# Mutating a nanobody against a polymerase nucleotidyl transferase domain-containing protein

Target sequence: MNKKNKPGHKQIIQRIVEKIKNNYNPEKIILFGSYAWGNPTKDSDIDLFIVKDTDEKPGDRQISVREILDEENALFALEPLIYTPEETEKRLKLGDGFIKKIFDKGVVVYG

Starting nanobody, numbered sequentially along the chain: QVQLVESGGGLVQPGRSLRLSCAASGYTLSGNVVAWYRQAPGKQRELVASIRSDGRIYYADSVKGRFTISRDNGKNTVYLQMNSLKPEDTAVYYCNVPWDDYWGQGTQVTVSS

All structures and binding changes here are computed, not measured, and reflect how a structure prediction model scores each variant's interface.

Round 1. The starting nanobody, our first reference, receives N32E and W99E. In CDR1, N32 hydrogen-bonds to target K42, while W99 in CDR3 lies against target residues including H9, I12, Y35, K42 and F76. Predicted affinity is far lower, and the model cannot place the variant reliably. Losing tryptophan's broad surface is a plausible cause, though either mutation could contribute.

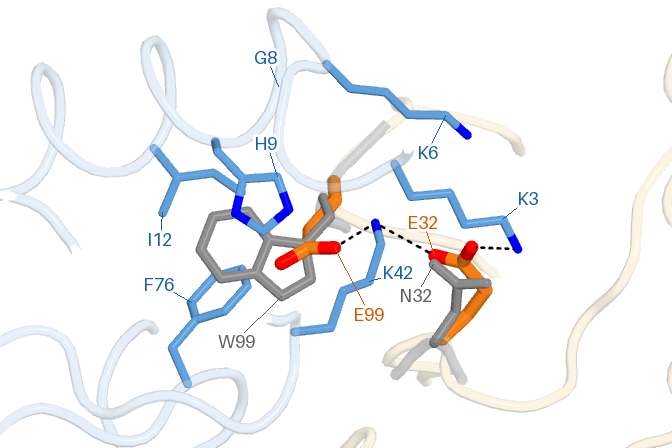
W99E and N32E near target H9, K42 and F76, with old side chains gray, new ones orange and target residues blue. These views use one predicted model apiece and draw its polar contacts as dashes; the text counts only contacts that most of the models share.

Round 2. R56Y replaces a CDR2 arginine that has no stable contact with the target. The predicted effect is strongly positive, and this variant becomes the reference. Y56 rests on target A74, while binder R52 gains contact with A74 and hydrogen bonds to N73, including its backbone. Although binder Y37 loses target E71, the ring may help settle CDR2 against this helix.

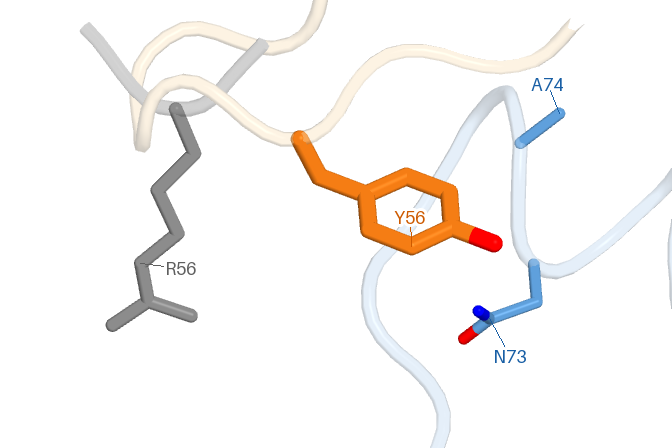
R56Y beside target N73 and A74.

Round 3. P98W enlarges a CDR3 residue that sits against target L75 and F76. By the model, the variant is much less likely to bind. Tryptophan keeps both contacts and reaches target K6 and I12, but binder L47 loses E71 and L75, and W99 loses target Y35. The extra bulk probably displaces its neighbors.

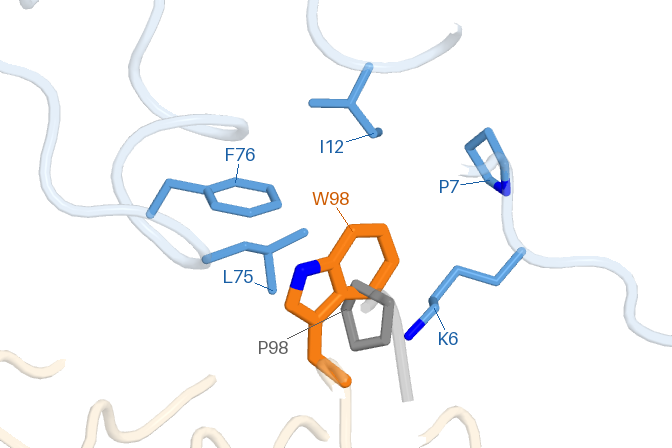
P98W among target K6, I12, L75 and F76.

Round 4. Y56I exchanges the ring on target A74 for a branched aliphatic side chain. The result is far inferior by the score. I56 finds no lasting contact, and binder R52 loses its hold on N73 and A74. This suggests that tyrosine supports R52 in a way that hydrophobicity alone cannot.

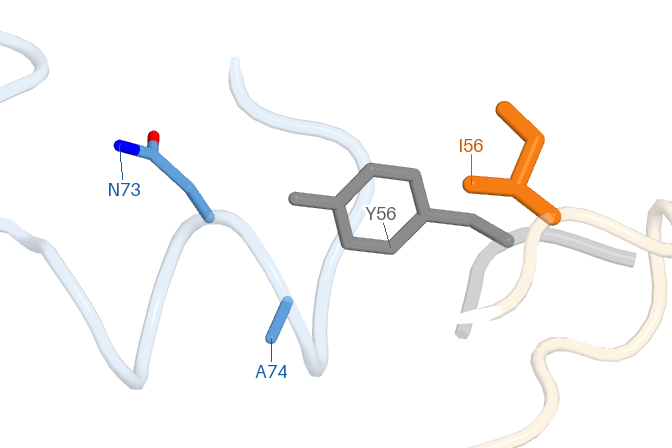
Y56I near target N73 and A74.

Round 5. D101A removes a CDR3 carboxylate that only grazes target K3, G8 and Q11. Predicted affinity is lower. Alanine makes no consistent contact, and over in CDR2, S50 and R52 lose hydrogen bonds to target A74 and N73, respectively. The local contacts do not explain this distant shift.

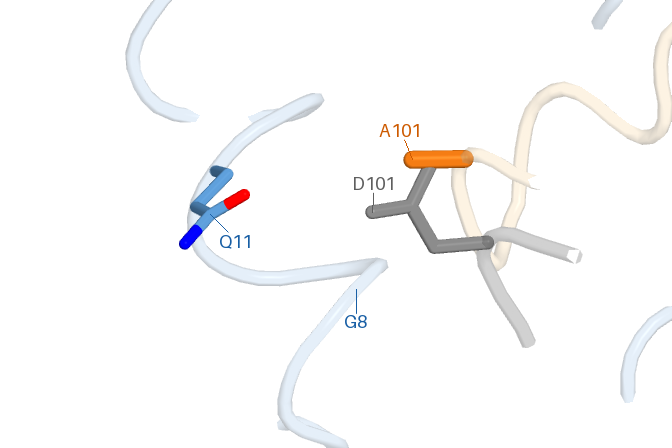
D101A near target G8 and Q11.

Round 6. N32Q lengthens the amide bonded to target K42, and Y58R replaces a CDR2 ring lying across target D70, E71 and A74. The predicted effect is strongly negative, with no dependable binding pose. Arginine might seem suited to these acidic residues, but the ring's packing may matter more. The two mutations cannot be judged separately.

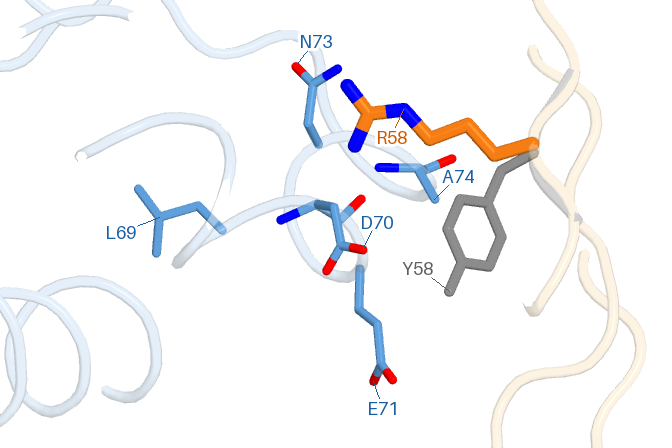
Y58R, overlaid on the earlier design's pose, near target D70, E71 and A74.

Round 7. Y58S alone shrinks the side chain covering target D70, E71 and A74. The model rates this variant less likely to bind. Serine reaches only A74, and binder R52 moves from N73 and A74 toward L75 and F76. The larger ring appears to help keep CDR2 in position.

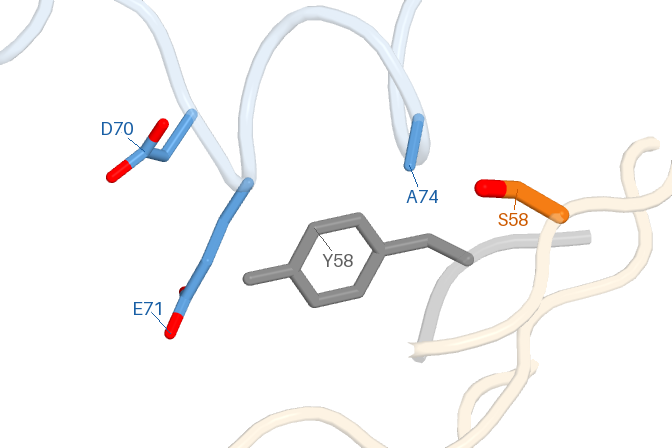
Y58S beside target D70, E71 and A74.

Round 8. D100Y alters a CDR3 residue that brushes target K3 and K6. Predicted affinity is about the same, so the reference stays. Tyrosine forms no persistent contact, and binder N32 loses its hydrogen bond to K42. Neither that bond nor the aspartate seems essential in this design.

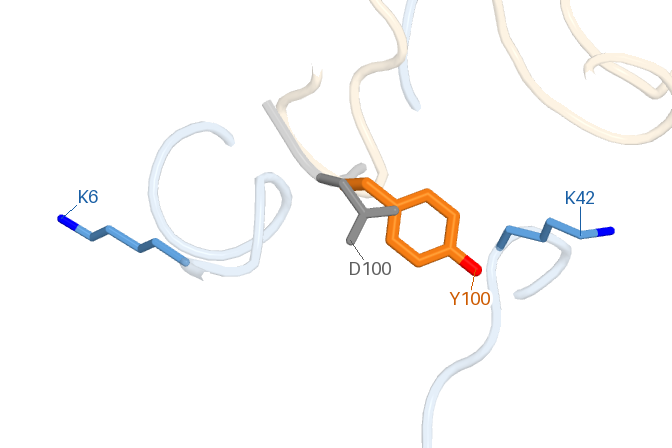
D100Y near target K6 and K42.

Round 9. N32F removes the amide that bonds to target K42, while Y56L replaces the ring on target A74. The pair is far inferior by the score, and no convincing complex emerges. Leucine may fail to stand in for tyrosine, as isoleucine did, although F32 could share the blame.

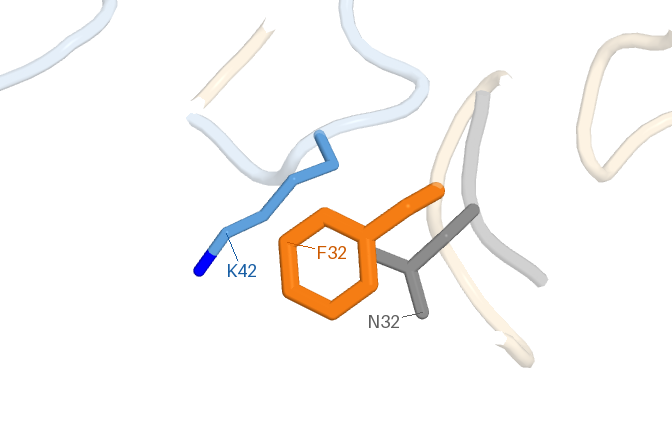
N32F beside target K42.

Round 10. N32K and V33L change adjacent CDR1 residues that touch target K42 and L75, respectively. Predicted affinity falls sharply. Both new side chains still touch those partners, but the hydrogen bond to K42 goes, and binder P98 loses L75 and F76. Repulsion between lysines or crowding by leucine could be responsible.

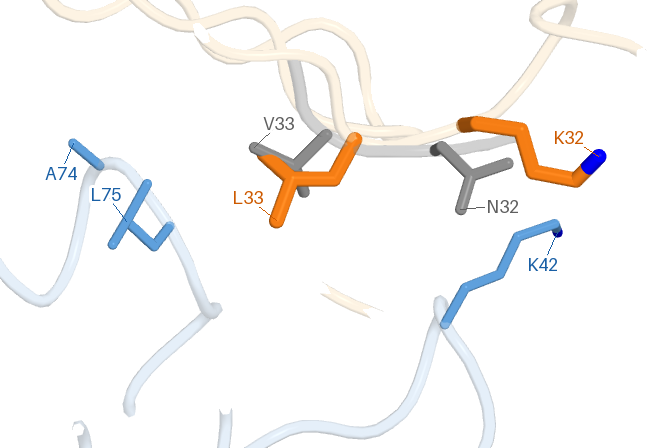
V33L and N32K with target K42, A74 and L75.

Round 11. R52E reverses the charge of the CDR2 residue that hydrogen-bonds to target N73 and leans on A74 and A77. Binding becomes much less likely by the model, which finds no trustworthy pose. Glutamate is shorter and cannot replace arginine's hydrogen-bond donors, and the nearby acidic residues on the target may repel it.

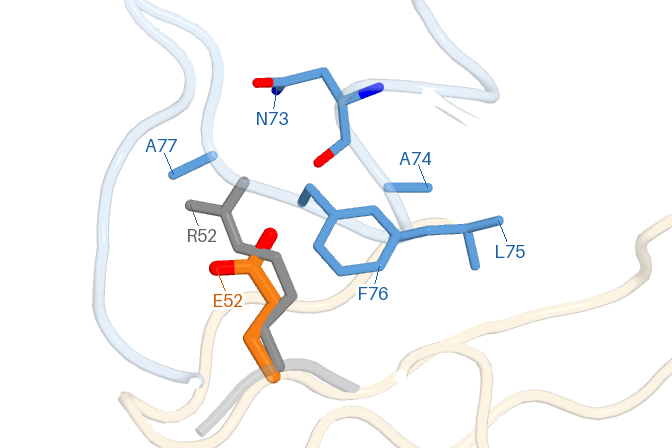
R52E, overlaid on the earlier design's pose, near target N73, A74 and A77.

Round 12. V33T adds a hydroxyl next to target L75, and W99Y changes the ring that now touches target H9, Y35, P40, T41, K42 and F76. Predicted affinity is higher, and both mutations enter the reference. T33 keeps L75. Y99 lies against K6, H9, T41 and K42, bonding to H9 through its own backbone and to the backbone of P40. Binder D100 gains a salt bridge with K6, while N32 loses its bond to K42. The new polar contacts may explain the gain, but neither mutation is tested alone.

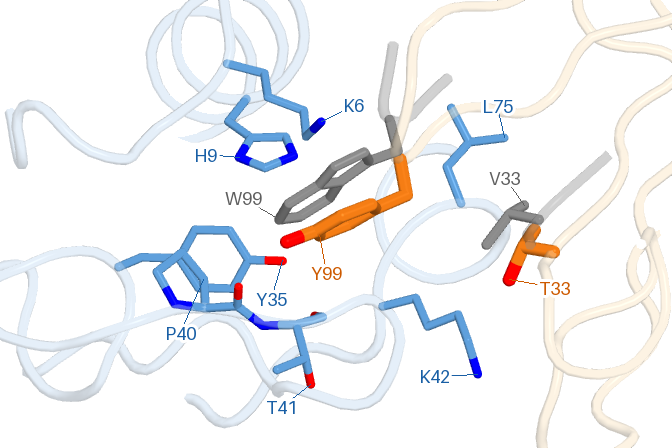
W99Y and V33T with target K6, H9, P40, K42 and L75.

Round 13. N32H changes a residue now just skimming target K42, and P98I replaces the proline on target L75 and F76. The predicted effect is negative. H32 meets K42 and I98 retains both partners, yet binder S50 loses packing against A74 and Y58 leaves D70. Proline's rigidity may help shape the interface, though histidine could also be the cause.

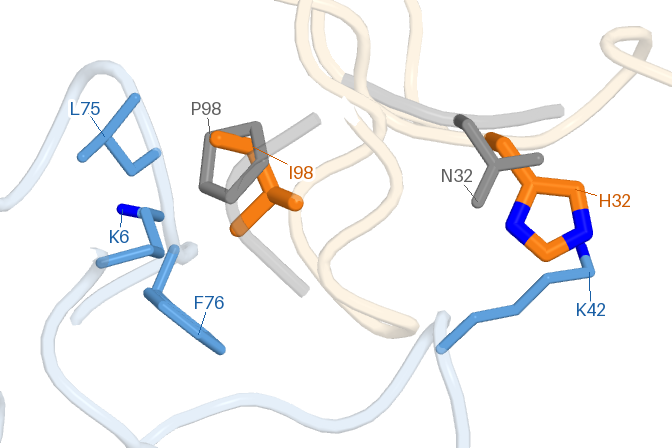
P98I and N32H with target K42, L75 and F76.

Round 14. Y58K puts a positive charge in place of the ring on target D70 and A74. By the score, it is far inferior to the reference. Lysine forms a salt bridge with D70 and keeps A74, but binder R52 loses a hydrogen bond to N73, L47 loses L75, and Y99 loses K6. An exposed ion pair apparently cannot make up for the ring.

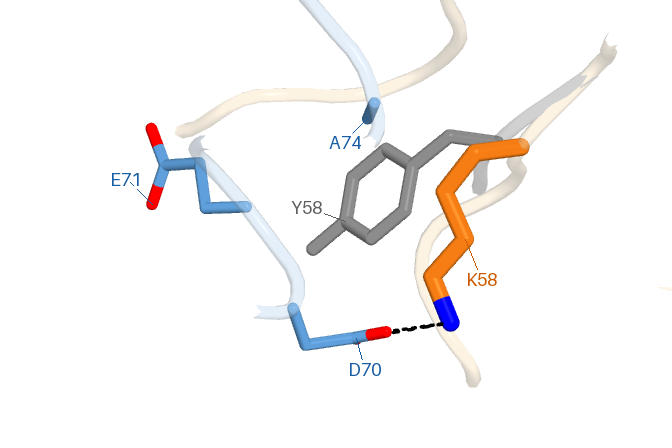
Y58K beside target D70, E71 and A74.

Round 15. A35Y and S53H enlarge two small binder residues: A35 at the fringe of target L75, and S53 lightly touching target K42 and D43. Predicted affinity is much lower, and the binding pose is uncertain. One or both sites may lack room for a ring.

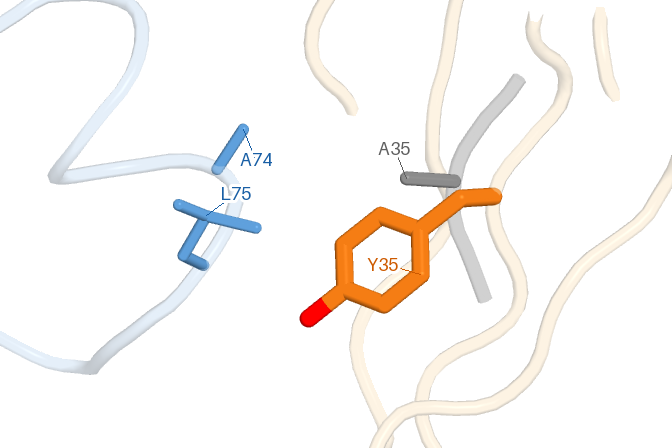
A35Y near target A74 and L75.

Round 16. G31I adds a side chain to a CDR1 glycine whose backbone hydrogen-bonds to target K42. The predicted effect is large and negative. Isoleucine presses on K42 without that bond, binder Y99 loses its K6 contact and H9 bond, and D100 loses its salt bridge. Glycine probably permits a close approach that a branched residue obstructs.

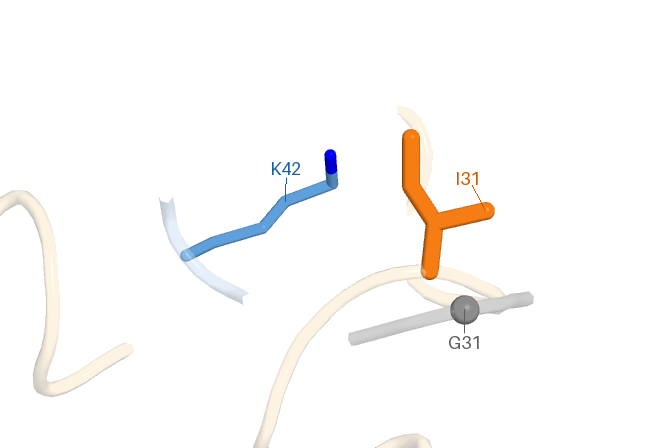
G31I beside target K42.

Round 17. N32E places an acid at the edge of target K42, while Y99P replaces the tyrosine bonded to target H9 and P40. The model makes binding far less likely. E32 still hardly reaches K42, P99 touches G8, H9 and F76 without hydrogen bonds, and binder D100 loses its bridge to K6. Proline lacks both the phenol and a backbone NH, a likely cost, though E32 may contribute.

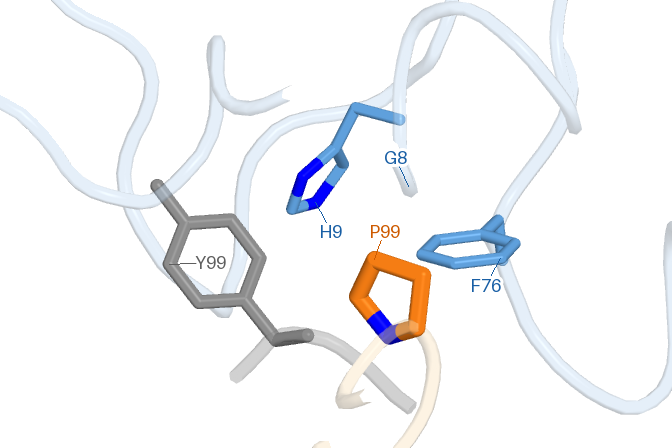
Y99P, with the old binder overlaid on the new pose, near target G8, H9 and F76.

The best design is the round 12 variant, carrying V33T, R56Y and W99Y. Its predicted affinity is far higher than the starting nanobody's, and its interface is modelled with confidence.

Final sequence: QVQLVESGGGLVQPGRSLRLSCAASGYTLSGNTVAWYRQAPGKQRELVASIRSDGYIYYADSVKGRFTISRDNGKNTVYLQMNSLKPEDTAVYYCNVPYDDYWGQGTQVTVSS

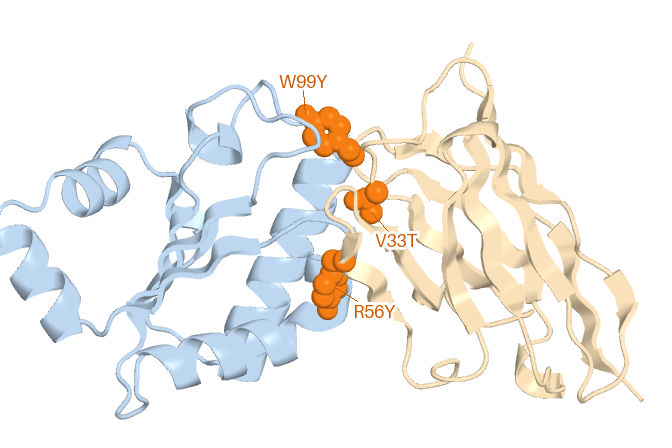
The final complex, with the target pale blue, the binder pale orange and the side chains that differ from the start as orange spheres.

The predictions favor a binder that covers two parts of this target. Along target D70 to A77, they favor hydrogen bonds from binder R52 to N73 and from S50 to the A74 backbone, with tyrosines at 56 and 58. Y56 is not among the final design's steady contacts, so its role may be indirect. Binder T33, L47 and a compact P98 cover target L75, with P98 also meeting F76.

Around target K6, H9 and P40 to K42, the predictions favor glycine at binder position 31 and an aromatic residue at 99, best seen as tyrosine alongside T33. Binder D100 pairs with K6, although it was replaceable earlier, and D101 is worth keeping despite its scant contact.

They disfavor bulk at binder positions 31 and 98, an acid at 52, aliphatic residues at 56, and trading the ring at 58 for a small or basic side chain. Every variant at 32 also fares worse, but always with a second mutation, so asparagine there is a cautious default.